# Substitutions in a nanobody against a DUF4440 domain-containing protein

## The starting design

The starting design was a 113-residue nanobody, modelled against a helical face and the neighbouring loops of a DUF4440 domain-containing protein.

Target sequence: MTAGDRSGPEYGPDPEATPAQLRSLEQSLLDAEMRRDRTRVRALLAENFVEFGSSGRIWTRNSIIELLSRETDFVPPAIEDFRCAMLAAKVALVTYRTVRTDPETGEVLTSLRSSIWTWEADCWRMRFHQGTRTPPERSQR

Starting nanobody: DVQLVESGGGLVQPGGSLRLSCAASESISSINSLAWYRQGPGEQRELVAVIFLAGFIWYADSVKGRFTISRDNAKNMVYLLMSNLRPEDTAVYYCNRMGYRPWGQGTQVTVSS

All structures and effects on binding were computational judgments about a predicted interface, with nothing measured. Numbering is sequential along each chain and follows no antibody scheme.

The binder's CDR3 lay along a loop near the target's N terminus. Binder Gly99 and Arg101 hydrogen-bonded to that loop's backbone, while Met98 and Tyr100 rested against target Trp119. Around CDR2, binder Phe52, Phe56 and Trp58 covered the helical face. Salt bridges joined binder Asp1, Arg45 and Arg97 to target Arg6, Asp14 and Asp122, respectively.

Each mutant was made from, and compared with, the best design so far, called the incumbent.

## Phenylalanine 52 to histidine and tryptophan 58 to tyrosine

When we changed phenylalanine 52 to histidine and tryptophan 58 to tyrosine, we saw tighter predicted binding. In CDR2, Phe52 had touched target Leu44, whereas His52 lay against Leu25. Tyr58 kept the tryptophan's contact with target Ser24 and added Gln27.

Elsewhere, binder Ala54 replaced Phe56 against target Arg40, and binder Arg97 lost its salt bridge, among other shifts. Smaller, more polar rings may have suited this partly polar helix, though neither substitution could be credited alone. Both were carried forward.

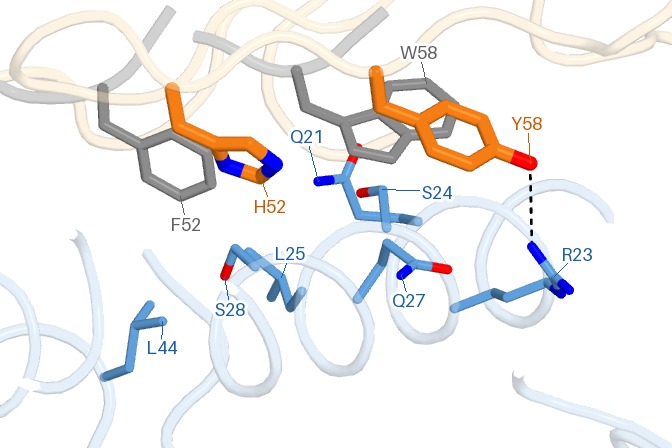
Phenylalanine 52 to histidine and tryptophan 58 to tyrosine, with old side chains in gray, new ones in orange, and target residues including Ser24, Leu25, Gln27 and Leu44 in blue. The close-ups each come from a single predicted structure, whose polar contacts are dashed; the text goes by what most predictions agree on, which may be fewer bonds.

## Methionine 98 to phenylalanine

Changing methionine 98 to phenylalanine sharply lowered predicted binding to the target. This CDR3 methionine had nestled among target Gln21, Trp119, Cys123 and Trp124. The mutant could not be placed reliably, perhaps because a rigid ring fitted poorly where a flexible chain had been. The incumbent stayed.

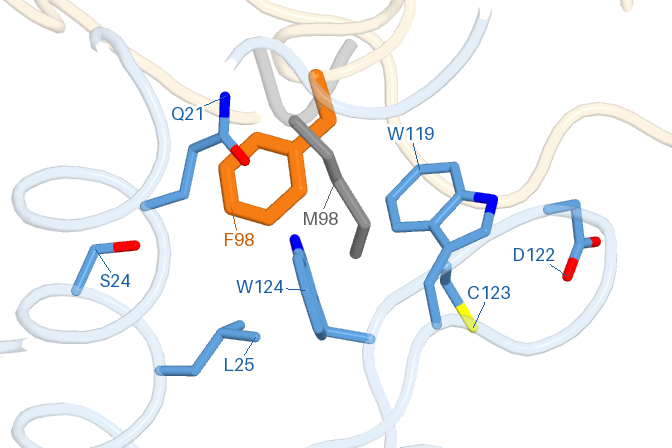
Methionine 98 to phenylalanine, beside target Gln21, Trp119, Cys123 and Trp124.

## Glycine 99 to tyrosine and arginine 101 to proline

For glycine 99 to tyrosine with arginine 101 to proline, the computed verdict was strongly unfavorable. Both CDR3 residues had made backbone-to-backbone hydrogen bonds, Gly99 with target Asp14 and Arg101 with target Gly12. No dependable arrangement emerged for the mutant. Proline lacks an amide hydrogen and tyrosine adds bulk, so either could have disrupted the pairing. Neither was kept.

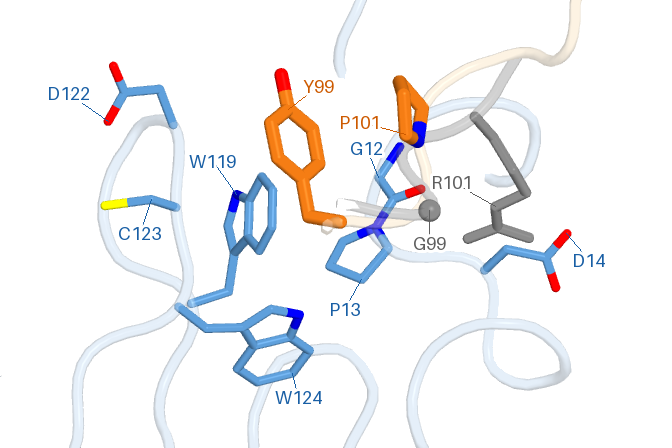
Glycine 99 to tyrosine and arginine 101 to proline, overlaid on the incumbent's pose near target Gly12, Pro13, Asp14 and Trp119.

## Histidine 52 to glutamine

When we changed histidine 52 to glutamine, we saw much looser predicted binding. His52 had leaned on target Leu25, and with glutamine the binder's position became uncertain. Glutamine can form similar hydrogen bonds, so the missing ring may have mattered. His52 remained.

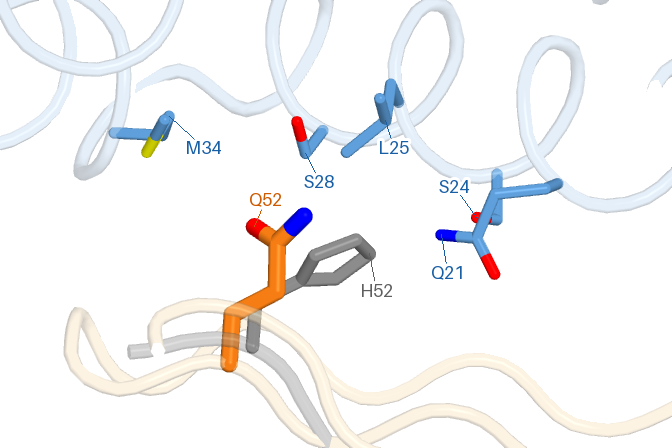
Histidine 52 to glutamine, superimposed on the incumbent's pose beside target Ser24, Leu25 and Ser28.

## Leucine 53 to glutamate

Changing leucine 53 to glutamate lowered predicted binding. Leu53, in CDR2, had only grazed target Arg40. Although glutamate might have paired with that positive charge, it made no consistent contact with the target. The contacts did little to explain the loss, and Leu53 was retained.

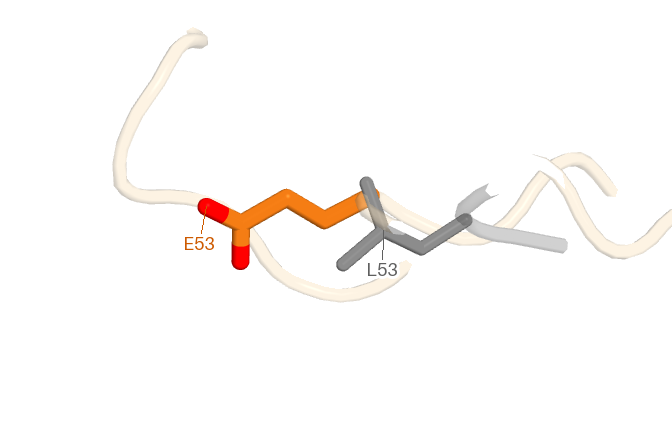
Leucine 53 to glutamate, with no target residue near enough to be drawn.

## Histidine 52 to tryptophan

For histidine 52 to tryptophan, the computed verdict was unfavorable. The histidine's contact with target Leu25 gave way to a complex too uncertain to interpret. The loss was milder than with glutamine, suggesting that a ring was of some use here even when oversized. The incumbent stood.

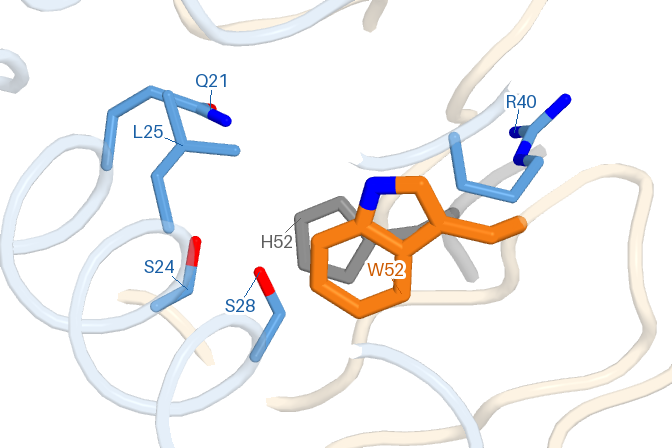
Histidine 52 to tryptophan, near target Ser24, Leu25 and Arg40.

## Histidine 52 to isoleucine and proline 102 to threonine

When we changed histidine 52 to isoleucine and proline 102 to threonine, we saw far looser modelled binding. His52 had met target Leu25, and Pro102, in CDR3, had met target Tyr11. The mutant lost a ring at each site and found no clear seat on the target. The two effects could not be separated, and both substitutions were dropped.

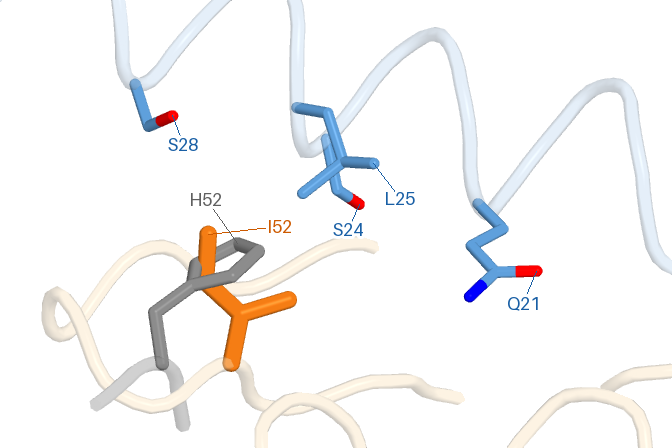
Histidine 52 to isoleucine, with target Gln21, Ser24, Leu25 and Ser28.

## Arginine 101 to asparagine

Changing arginine 101 to asparagine greatly lowered predicted binding. Arg101 had hydrogen-bonded to the backbone of target Pro9, Tyr11, Gly12 and Pro13 while lying against Tyr11 and Asp14. The mutant's placement was unresolved. A short, neutral amide probably could not span the carbonyls that arginine's long, charged side chain had reached. Arg101 stayed.

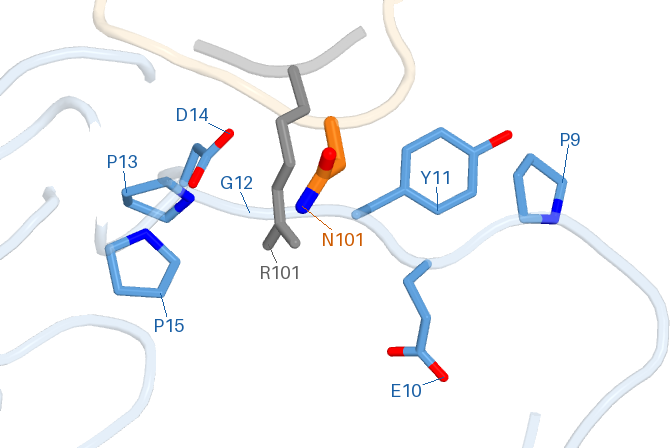
Arginine 101 to asparagine, along the target loop from Pro9 to Pro15.

## Phenylalanine 56 to glutamine

For phenylalanine 56 to glutamine, the computed verdict was strongly unfavorable. The CDR2 ring had lain across target Ser28 and Asp31, and no trustworthy complex was obtained without it. Although those partners were polar, a broad, flat surface seemed to serve better than a flexible amide. Phe56 was kept.

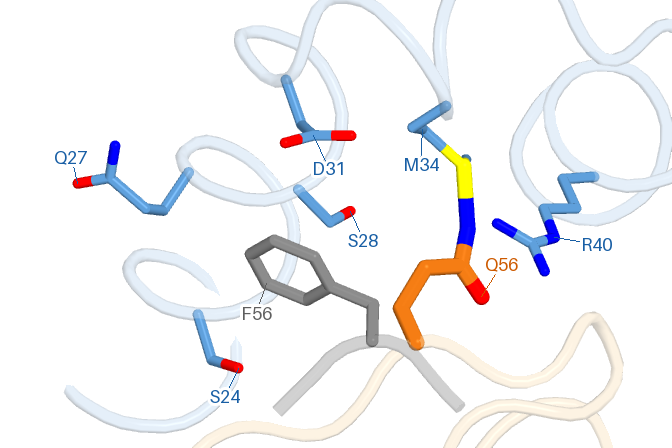
Phenylalanine 56 to glutamine, beside target Gln27, Ser28, Asp31 and Met34.

## Glycine 99 to lysine and tyrosine 100 to histidine

When we changed glycine 99 to lysine and tyrosine 100 to histidine, we saw much weaker predicted binding. Gly99 had bonded to the backbone of target Asp14, while Tyr100 had bridged target Gly12, Pro13 and Trp119. The mutant's contacts could not be assigned. Both mutants that replaced Gly99 fared badly, hinting at little room there, but each carried a second substitution. The incumbent was unchanged.

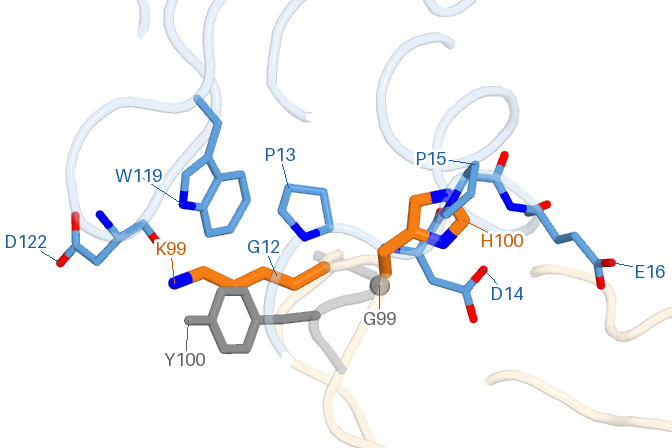
Glycine 99 to lysine and tyrosine 100 to histidine, laid onto the incumbent's pose near target Gly12, Pro13, Asp14 and Trp119.

## Methionine 98 to leucine

Changing methionine 98 to leucine steeply lowered predicted binding. Met98 had fitted against target Gln21, Trp119, Cys123 and Trp124, whereas the leucine mutant had no convincing orientation. Taken with the phenylalanine result, this suggested that hydrophobicity alone did not satisfy the site. Leucine was not adopted.

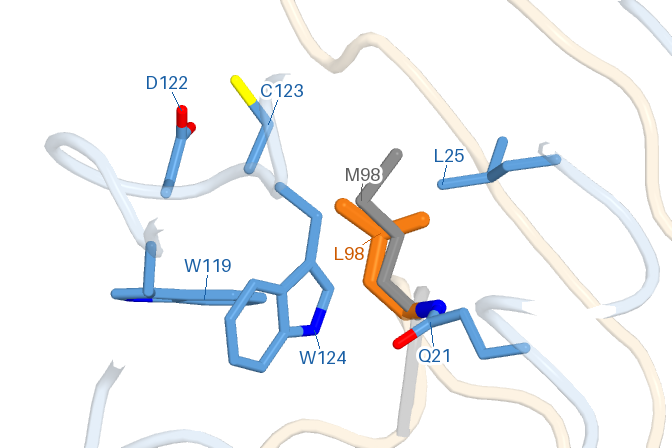
Methionine 98 to leucine, among target Gln21, Leu25, Trp119 and Trp124.

## Alanine 54 to proline

For alanine 54 to proline, the computed verdict was favorable. Ala54, in CDR2, had touched target Arg40 and hydrogen-bonded to it through its own backbone. Pro54 gave up that bond but lay against both Arg40 and Met34.

New hydrogen bonds linked binder Asn32 to target Arg40 and binder His52 to target Ser24. Binder Tyr58 also reached target Arg23, while binder Tyr100 lost touch with target Pro13. Proline's ring may have added nonpolar contact while holding CDR2 in a shape that helped its neighbours. This mutant became the incumbent.

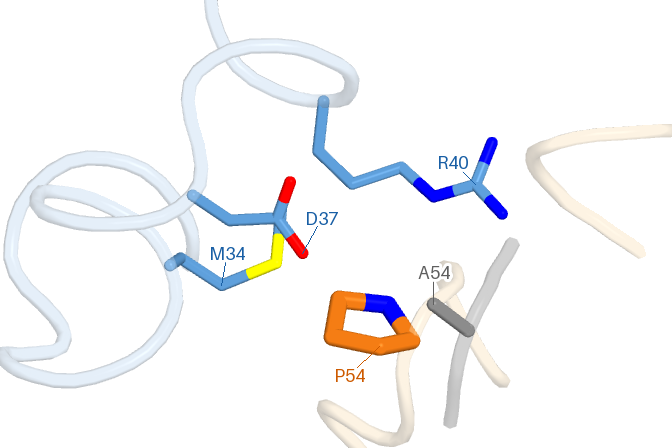
Alanine 54 to proline, beside target Met34, Asp37 and Arg40.

## Proline 102 to phenylalanine

When we changed proline 102 to phenylalanine, we saw far looser predicted binding. Pro102 had rested on target Tyr11, and the mutant gave no reliable geometry to compare. Proline often stacks well on aromatic rings, and its constrained backbone may also have positioned the adjacent Arg101. It was retained.

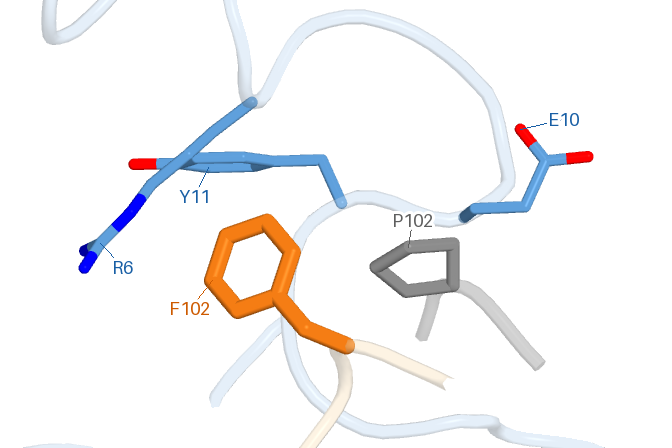
Proline 102 to phenylalanine, near target Arg6, Glu10 and Tyr11.

## Phenylalanine 56 to asparagine and arginine 101 to lysine

Changing phenylalanine 56 to asparagine and arginine 101 to lysine greatly lowered modelled binding. In this incumbent, Phe56 covered target Gln27, Ser28, Asp31 and Met34, and Arg101 bonded to the target backbone from Tyr11 to Pro13. The mutant's position was doubtful. Lysine kept the charge but lacked arginine's planar array of hydrogen-bond donors, although losing the ring at 56 could equally have explained the result. Neither substitution was kept.

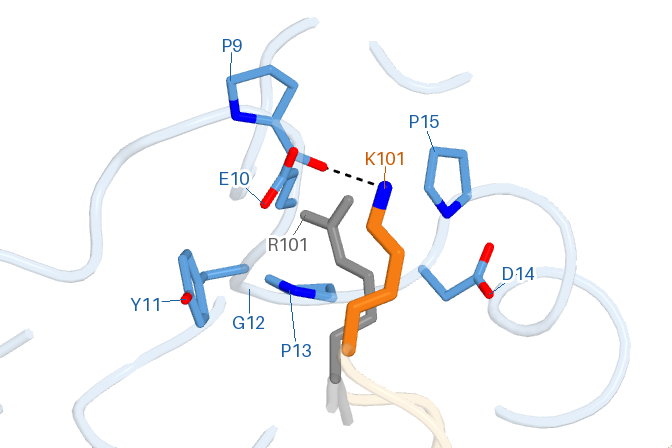
Arginine 101 to lysine, beside target Tyr11, Gly12, Pro13 and Asp14.

## Methionine 98 to asparagine

For methionine 98 to asparagine, the computed verdict was favorable. Met98 had by then lain against target Leu25, Trp119 and Trp124, with its backbone bonded to Gln21. Asn98 instead hydrogen-bonded to the backbone of target Asp122 and touched Cys123. Binder Arg101 gained contact with target Glu10, and binder Tyr37 lost its hydrogen bond to target Gln21.

A well-placed polar bond may have more than repaid the lost packing, an exchange that the leucine and phenylalanine side chains could not offer. Asn98 was carried forward.

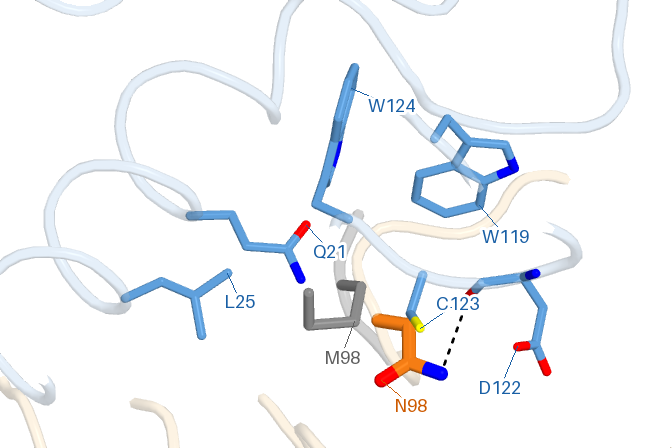
Methionine 98 to asparagine, with target Trp119, Asp122, Cys123 and Trp124.

## Histidine 52 to tyrosine

When we changed histidine 52 to tyrosine, we saw much looser predicted binding. His52 had hydrogen-bonded to target Ser24 and fitted against Ser24 and Leu25, but the mutant could not be positioned with confidence. Tyrosine may have reached too far. Bulk alone was an incomplete explanation, since tryptophan had cost an earlier incumbent less. His52 stayed.

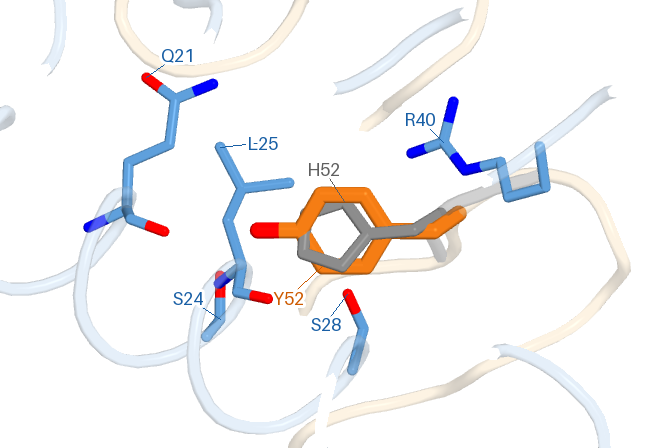
Histidine 52 to tyrosine, overlaid on the incumbent's pose near target Ser24, Leu25 and Ser28.

## Arginine 101 to proline

Changing arginine 101 to proline, this time alone, sharply lowered predicted binding. Arg101 had bonded along the target loop's backbone and touched Glu10, Tyr11 and Asp14. No credible complex emerged with proline, which removed both side-chain and backbone donors. This substitution could thus have accounted for the earlier loss alongside Tyr99. The incumbent stood.

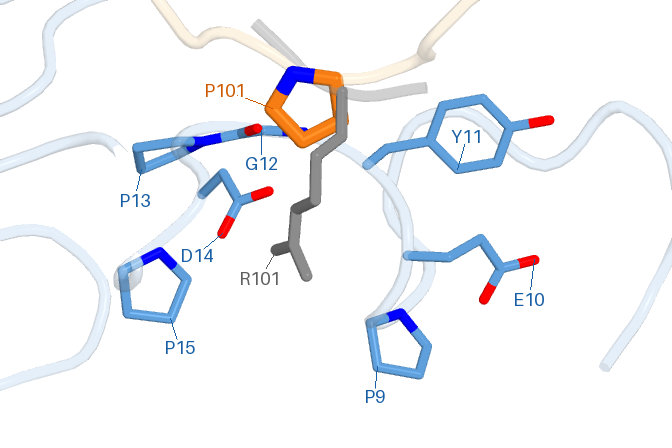
Arginine 101 to proline, superimposed on the incumbent's pose along target Pro9 to Pro15.

## The final design

The best design carried His52, Pro54, Tyr58 and Asn98. It was predicted to bind far better than the starting nanobody, with moderate confidence in its modelled interface.

Final nanobody: DVQLVESGGGLVQPGGSLRLSCAASESISSINSLAWYRQGPGEQRELVAVIHLPGFIYYADSVKGRFTISRDNAKNMVYLLMSNLRPEDTAVYYCNRNGYRPWGQGTQVTVSS

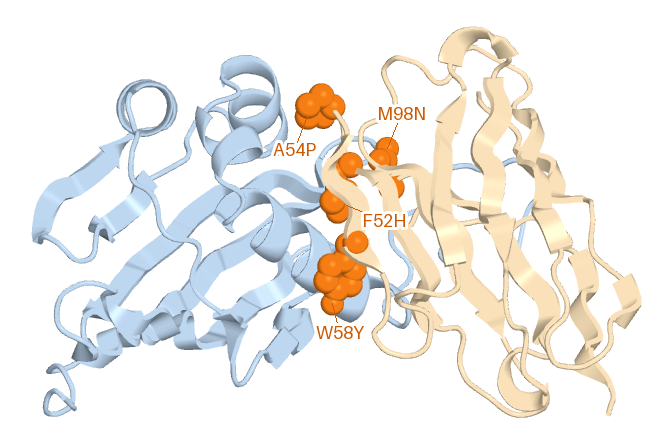
The whole final complex, with the target in pale blue, the binder in pale orange and side chains that differ from the start as orange spheres.

## What this target wants from a binder

Along the target's N-terminal loop, the predictions favored backbone pairing and an arginine at binder position 101 to reach the exposed carbonyls. They also favored Pro102 against target Tyr11. Binder Gly99 and Tyr100 belonged to the same patch, though neither was tested alone. At binder position 98, the preference was for a small amide able to bond to the backbone of target Asp122, with methionine workable.

On the helical face, the predictions favored rings: a compact, hydrogen-bonding His52 by target Ser24 and Leu25, Pro54 by target Met34 and Arg40, and Phe56 across target Gln27, Ser28, Asp31 and Met34. Binder Tyr58 fitted beside these, but its own contribution was never isolated. The salt bridges from binder Asp1, Arg45 and Arg97 were present in the final model and went untested.

The predictions argued against replacing binder Arg101, putting leucine or phenylalanine at 98, or putting phenylalanine at 102. In CDR2, they disfavored glutamine, tyrosine or tryptophan at 52, glutamate at 53 and an amide at 56. Overall, they favored fitted shapes and specific hydrogen bonds over added aromatic bulk.